Researcher: The target is a putative MerR family transcriptional regulator from Actinomycetota.

Target sequence: MSDLKPCIHTLPAWTAAGIRAVVPMSELPTVFPETFDKVARLVTAAGGMVVGPAYARYFGMPTDVVDMEIGFGIAAPVESEELVVTAHPTRRAVIATHIGPYDTLAESYEKLMPWLESQDLDLDDSMFEFYDTGPEVPPADTVTRLVFPLD

Starting nanobody, numbered sequentially: QVQLQESGGGLVQAGGSLRLSCAASGNIRSIYFMGWYRQAPGKERELVAGILINGMPAYADSVKGRFTISRDNAKNTVYLQMNSLKPEDTAVYYCAVITLAAPIYEEGELYWGQGTQVTVSS

Backbone model:
Amino acid sequence: MSDLKPCIHTLPAWTAAGIRAVVPMSELPTVFPETFDKVARLVTAAGGMVVGPAYARYFGMPTDVVDMEIGFGIAAPVESEELVVTAHPTRRAVIATHIGPYDTLAESYEKLMPWLESQDLDLDDSMFEFYDTGPEVPPADTVTRLVFPLD
Amino acid sequence: QVQLQESGGGLVQAGGSLRLSCAASGNIRSIYFMGWYRQAPGKERELVAGILINGMPAYADSVKGRFTISRDNAKNTVYLQMNSLKPEDTAVYYCAVITLAAPIYEEGELYWGQGTQVTVSS
Repeated sequence: MSDLKPCIHTLPAWTAAGIRAVVPMSELPTVFPETFDKVARLVTAAGGMVVGPAYARYFGMPTDVVDMEIGFGIAAPVESEELVVTAHPTRRAVIATHIGPYDTLAESYEKLMPWLESQDLDLDDSMFEFYDTGPEVPPADTVTRLVFPLD
Repeated sequence: QVQLQESGGGLVQAGGSLRLSCAASGNIRSIYFMGWYRQAPGKERELVAGILINGMPAYADSVKGRFTISRDNAKNTVYLQMNSLKPEDTAVYYCAVITLAAPIYEEGELYWGQGTQVTVSS
């Protein structure tokens, strides 16, 4: 059984389709469901298939804006003018698994971030939240992976 | 719903310090962002400082090095330590809280405090 205990794993290669946006902090409440819905529609319109986890990718440090990409894993690359399609290679990453409702995620970050800093790792300047479970799963069993790729 | 209780504003001379606090209570789901915006007369409301769910702080350029944001997750409370205050910092300061309960399926909510006046005299 996985728990929060972070460790270095090999993240297998995968294909992502997302929308990259620089989002004002005040607009965050609406951006996630709207963008997830838009990405799913665009993937289908391009003849693709959503197969992987929903994700949010955060780049750099926030200011009054958040530099982010929101999307899904897809079965194979698609072409679309509105989507950022990325073939992610196999990559080492620190992975921490949060099991429980999203409202306790801050406590997980509170434990994780000092530990991560103490490891003195050469991390990518972006990180992922993967949302591995759907709405049918009770909040206590919800799974969110916190993924910090190594450089 | 979520209620925000702000405190700590007031009148201070330039170079002085103030500490603002904002406690969130009520039906609190997930606090994704908690922080402070300010609005001076005739200007748009702007971000001052805040903390994301992962502990990452955000600061407006104009306050970096003078203001420090901190969060007590157990109390759902955010604090803004304001040092080296300038007359340009005079504004109504609003606590802001963004909640995200299920990012894939639900819109989050943005809550505003009632505002607390900060006045910096020269």

Modeller: All structures and effects on binding here are computed predictions, not measurements.

Researcher: Which binds more strongly, the starting design or a mutant with Y32I and E107K?

Modeller: The starting design, by a wide predicted margin. Its Y32 in CDR1 packs against target L28 and Y58, hydrogen-bonding to the latter. Its E107 in CDR3 meets target T30 and P33, near the like-charged E34. Lysine might suit that spot, but the mutant has no reliable pose, and the swaps can't be separated.

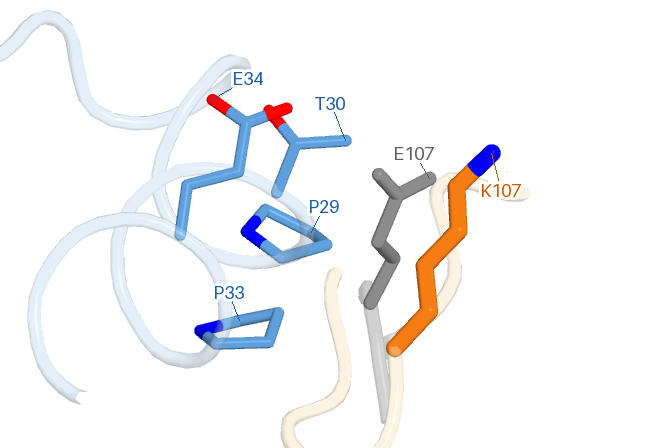
E107K near target P29, T30, P33 and E34, with the old side chain gray, the new orange and the target blue. In every panel, a dashed line is a polar contact in that particular model; a bond that most other predictions lack is treated as absent in the text.

Researcher: Is I98S a good or bad idea for binding?

Modeller: Bad; predicted binding drops sharply. I98 in CDR3 rests against target M25, L28 and P29. Serine is probably too small and polar for that hydrophobic patch, and no convincing pose emerges.

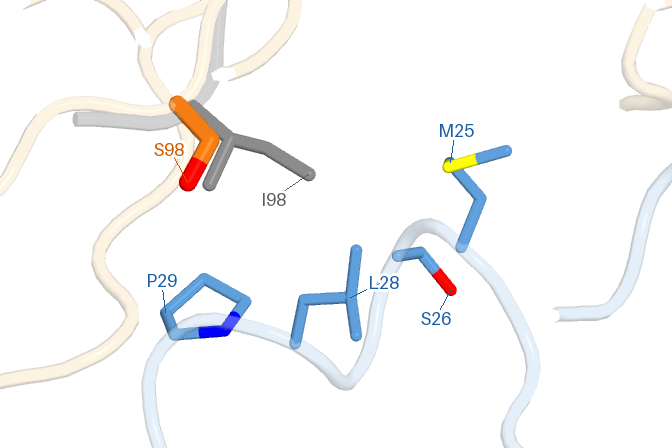
I98S overlaid on the earlier pose, beside target M25, L28 and P29.

Researcher: What affinity change is expected from R29Y with I98S?

Modeller: A large decrease, with the pose again uncertain. R29 in CDR1 only grazes target D103. Since I98S does comparable damage alone, this says little about tyrosine.

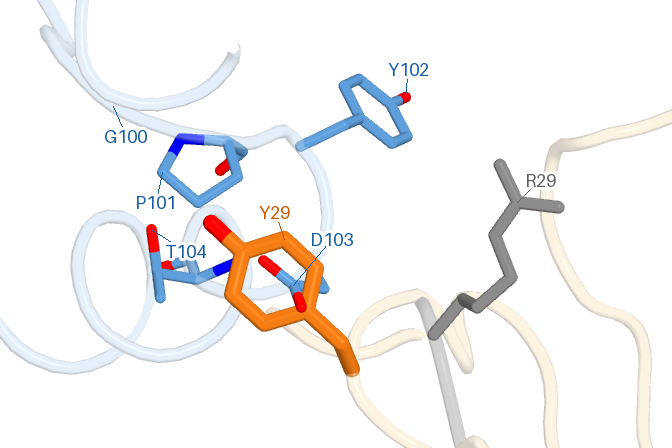
R29Y overlaid on the earlier pose, near target Y102 and D103.

Researcher: Before I order L110P, does it hurt binding?

Modeller: Yes, binding is predicted to suffer. This CDR3 position trades target S26 for P29. Despite some new packing nearby, binder Y32 loses its hydrogen bond to target Y58, and binder M56 and A58 leave target P62. Proline's constrained backbone may disturb the fit.

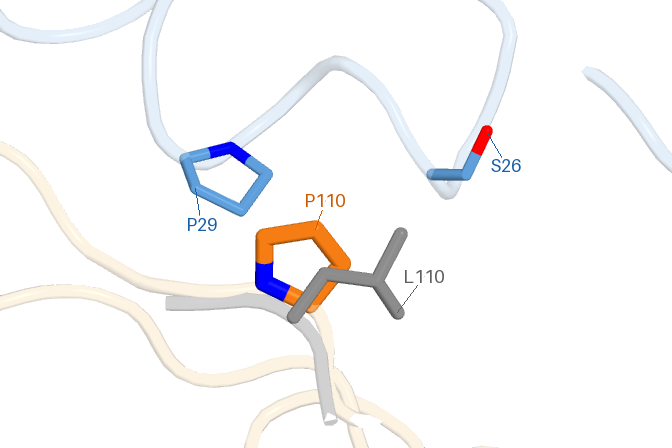
L110P with target S26 and P29.

Researcher: Does S30G make the nanobody bind better?

Modeller: Yes, predicted binding goes up, so this becomes the working design. S30 in CDR1 packs against target Y102 and D103, whereas glycine just brushes D103. Binder Y32 gains target F32, while I98 loses target M25. Glycine may let the loop settle better, though the contacts don't establish why.

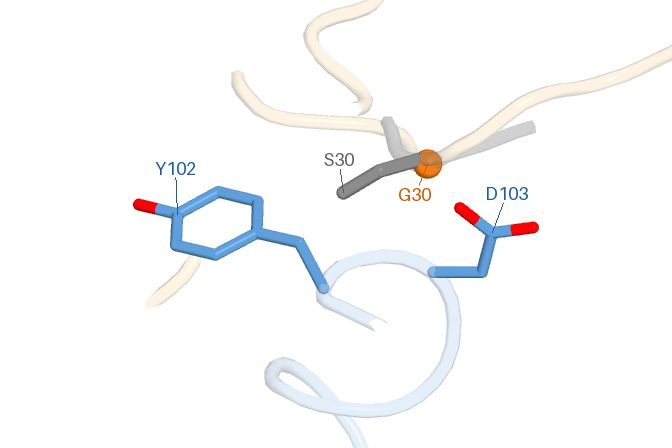
S30G beside target Y102 and D103.

Researcher: How does L100T affect binding strength?

Modeller: Predicted strength decreases. L100 in CDR3 lies against target F32, while threonine meets target Y102 instead. A shorter, more polar side chain seems a poorer partner for the F32 ring.

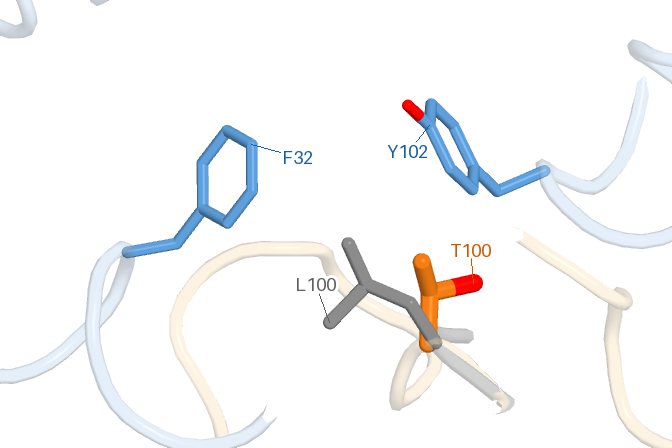
L100T with target F32 and Y102.

Researcher: Rank Y32S plus G108V against the working design.

Modeller: The working design is predicted to be far stronger, and the mutant's placement is unresolved. Serine gives up the ring that reaches target L28, F32 and Y58. G108 in CDR3 makes a backbone hydrogen bond with target P29, an approach valine could crowd. Either swap might be responsible.

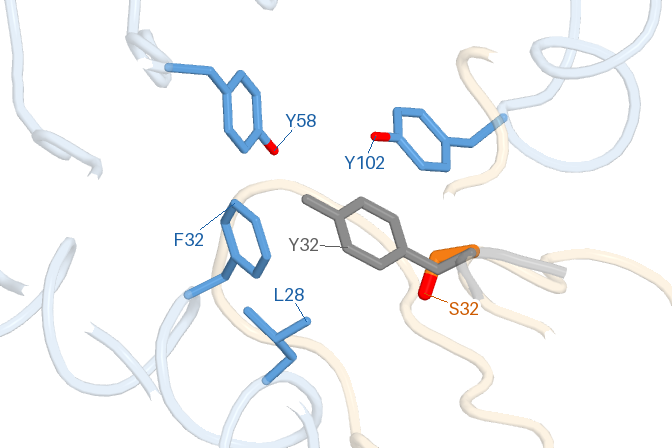
Y32S overlaid on the earlier pose, near target L28, F32 and Y58.

Researcher: P57V with P103L: good idea or bad?

Modeller: Bad; modelled binding falls steeply, leaving no dependable pose. P57 in CDR2 skims target M61 and P62, while P103 in CDR3 nestles among target F32, Y102 and Y131. Losing proline's fit against those rings is the likelier cause, but it isn't isolated.

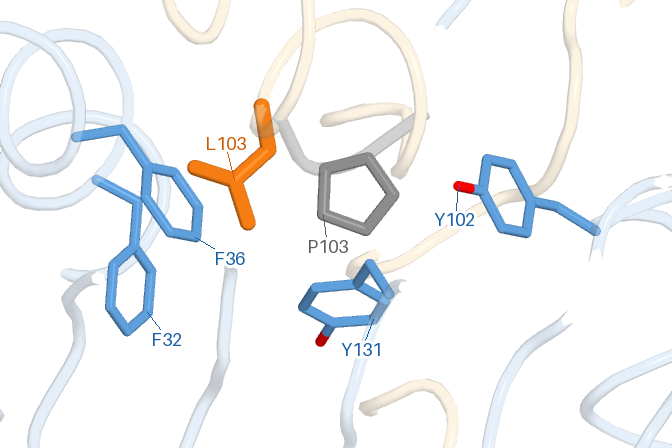
P103L among target F32, F36, Y102 and Y131.

Researcher: What is the expected change for I53E with P103K?

Modeller: A large decrease, without a credible pose. I53 in CDR2 sits against target Y102, L105, A106 and Y109. Both swaps put charge into largely hydrophobic surroundings, which is plausibly costly at either site.

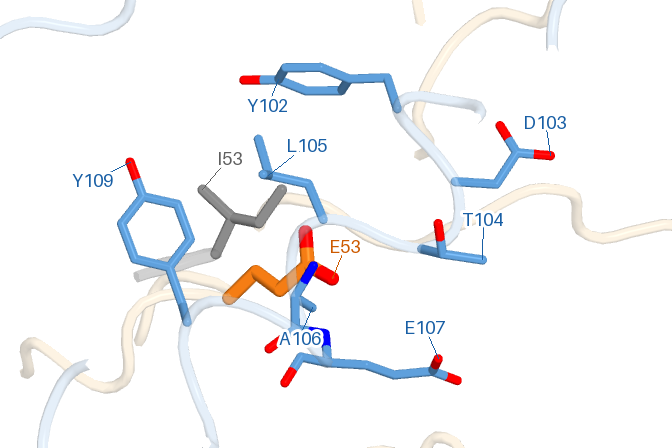
I53E overlaid on the earlier pose, beside target Y102, L105, A106 and Y109.

Researcher: Would Y59Q hurt binding?

Modeller: No, it's predicted to be essentially neutral, and the working design keeps tyrosine. This CDR2 position is peripheral: tyrosine grazes target T63, and glutamine grazes P62 and T63.

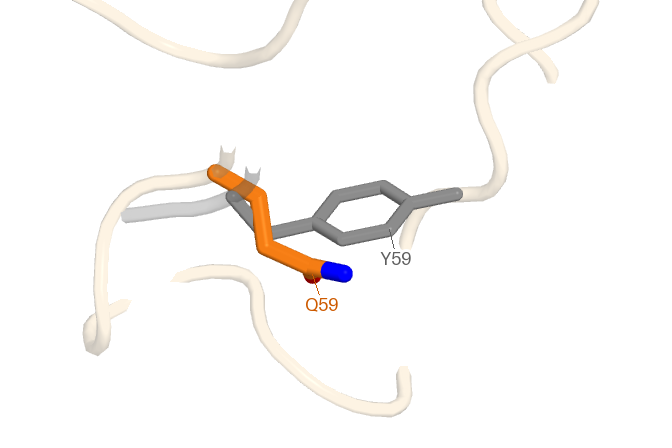
Y59Q, with no target residue close enough to draw.

Researcher: Do G108I and L110F together improve binding?

Modeller: No, predicted binding is much worse, and no clear pose forms. Both add bulk, where binder G108 bonds to the backbone of target P29 and L110 meets target S26. Crowding at 108 would also fit the G108V mutant, though neither mutant changes that position alone.

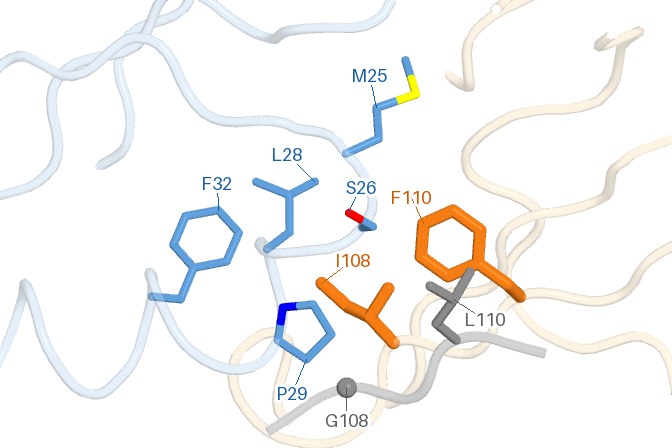
G108I and L110F near target S26 and P29.

Researcher: What is the impact of L100I?

Modeller: Predicted binding is about the same, so leucine stays. Isoleucine keeps the packing against target F32, consistent with a need for hydrophobic bulk of this size.

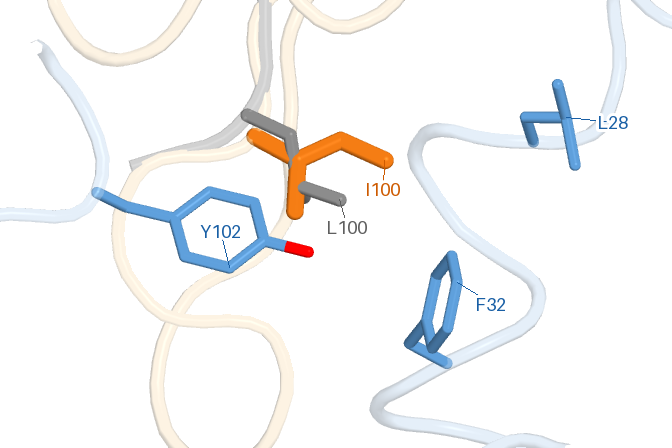
L100I near target L28, F32 and Y102.

Researcher: Which is stronger, L52F or the working design?

Modeller: The mutant appears stronger in the prediction and becomes the working design. In CDR2, phenylalanine keeps leucine's contacts with target M25 and P62 and adds V66, probably filling that hydrophobic space better. Binder I98 regains target M25, although A58 loses target P62.

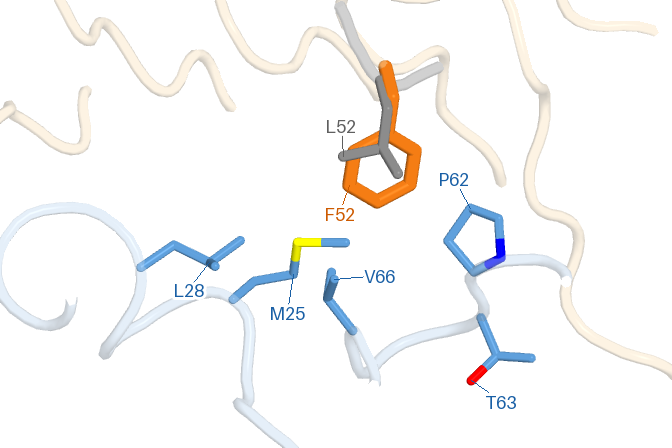
L52F with target M25, P62 and V66.

Researcher: Is L100N a good or bad idea?

Modeller: Bad; computed binding drops heavily. Leucine now packs against both target F32 and Y102, and asparagine scarcely reaches either. As with threonine, a polar group seems ill-suited to these rings.

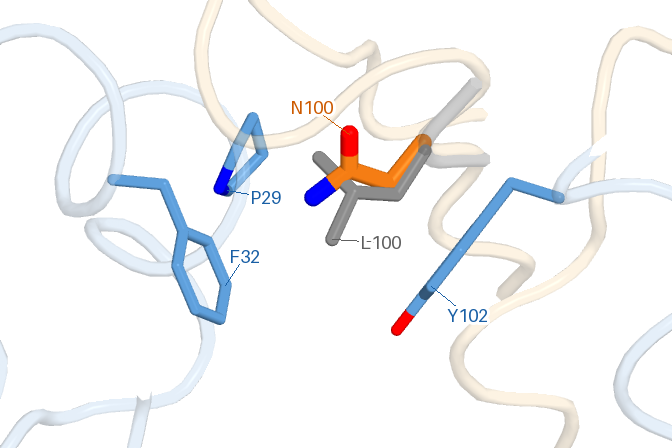
L100N near target F32 and Y102.

Researcher: What change do you expect from L100I with A101P?

Modeller: An increase in predicted affinity, and both swaps join the working design. I100 keeps target F32 but loses Y102. Binder A101 brushes target Y102, and proline also brushes D103, while binder G30 gains a backbone hydrogen bond to D103. Proline may steady CDR3, but L100I's neutral result comes from an earlier design, so the credit stays with the pair.

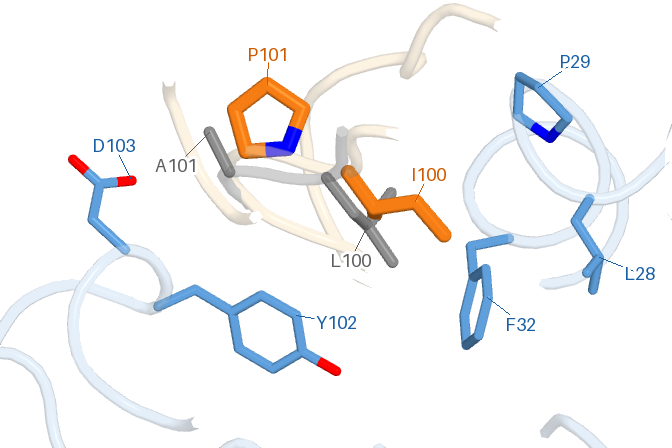
L100I and A101P near target F32, Y102 and D103.

Researcher: Would F52G with I53L hurt binding?

Modeller: Yes, severely in the prediction, with no trustworthy pose. Glycine removes the ring touching target M25, P62 and V66, and leucine alters the shape presented to the target's Y102 to Y109 stretch. The lost ring looks more drastic, but the effects aren't separable.

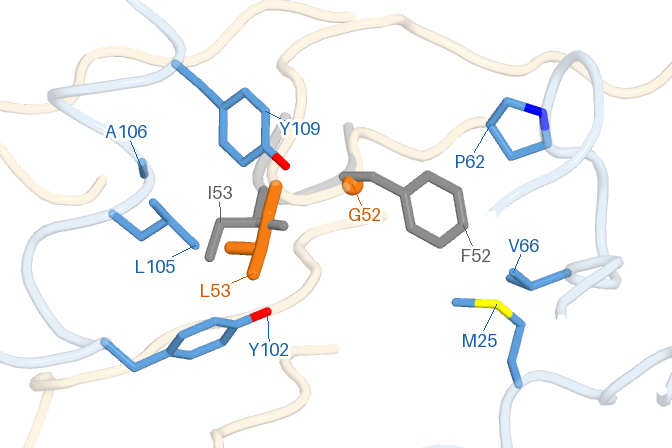
F52G and I53L overlaid on the earlier pose, near target M25, P62, V66, Y102 and Y109.

Researcher: Does R29Q make it bind better?

Modeller: No, it's predicted to bind far worse. R29 now packs against target D103, whereas glutamine holds no lasting contact. The pose shifts, and binder G30 loses its bond to D103, Y32 its packing on target Y58, and I53 its packing on target Y109. Arginine's attraction to the aspartate may anchor this edge.

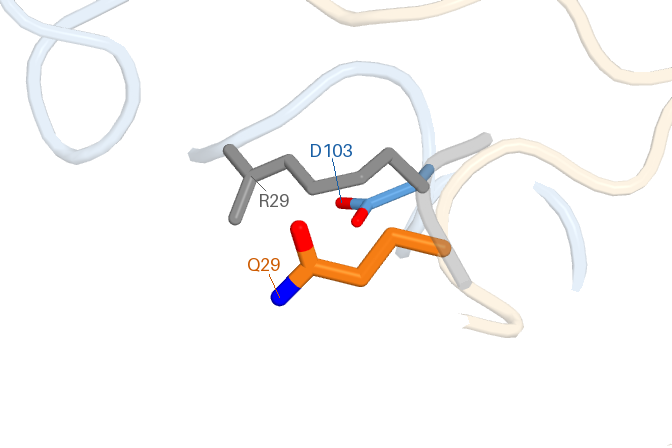
R29Q with target D103.

Researcher: How do I98V and E109Q together affect binding?

Modeller: Predicted strength decreases greatly, and the nanobody adopts a different pose. Position 98 moves from target M25, L28 and P29 to P29, F32 and P33. Position 109, also in CDR3, grazes target P33 instead of P29. Valine may underfill the original patch, but E109Q could contribute.

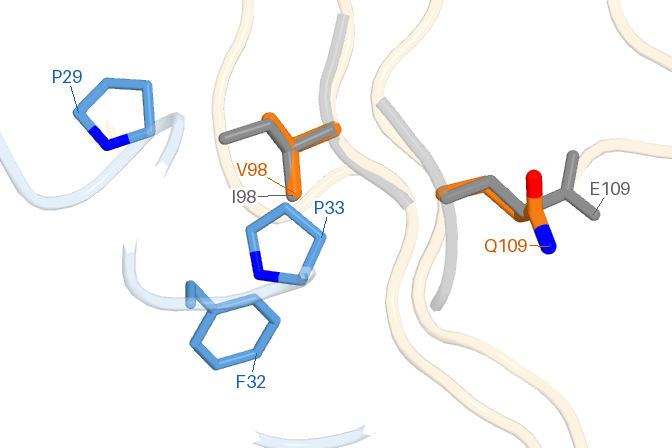
I98V and E109Q near target P29, F32 and P33, with the old binder overlaid on the new pose.

Researcher: Which design is best overall?

Modeller: The one carrying S30G, L52F, L100I and A101P. It is predicted to bind far better than the start, with a confidently modelled interface.

Its sequence: QVQLQESGGGLVQAGGSLRLSCAASGNIRGIYFMGWYRQAPGKERELVAGIFINGMPAYADSVKGRFTISRDNAKNTVYLQMNSLKPEDTAVYYCAVITIPAPIYEEGELYWGQGTQVTVSS

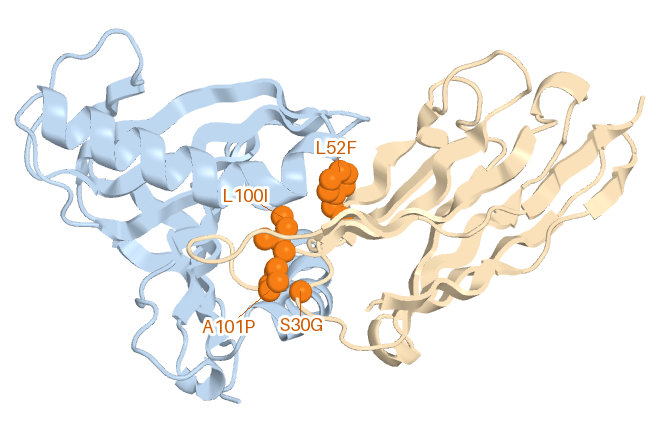
The final complex, with the target pale blue, the binder pale orange and the changed side chains as orange spheres.

Researcher: What does this target want from a binder?

Modeller: The predictions favor well-fitted hydrophobic side chains: isoleucine at 98 against target M25, L28 and P29, phenylalanine at 52 reaching target V66, and leucine or isoleucine at 100 against target F32. At target D103, they favor arginine at 29 and glycine at 30, alongside the I100 and P101 pair.

They also support keeping binder Y32, I53, P103 and G108, though those are only changed in pairs. Binder I104 against target F36 and A54, and the hydrogen bonds from Y105 to the target's T133 and G134 backbone and from N73 to target E110, are untested. Position 59 tolerates glutamine.

The predictions disfavor polar side chains at 98 or 100, glutamine at 29 and proline at 110, and, less certainly, charge at 53 or 103 and bulk at 108.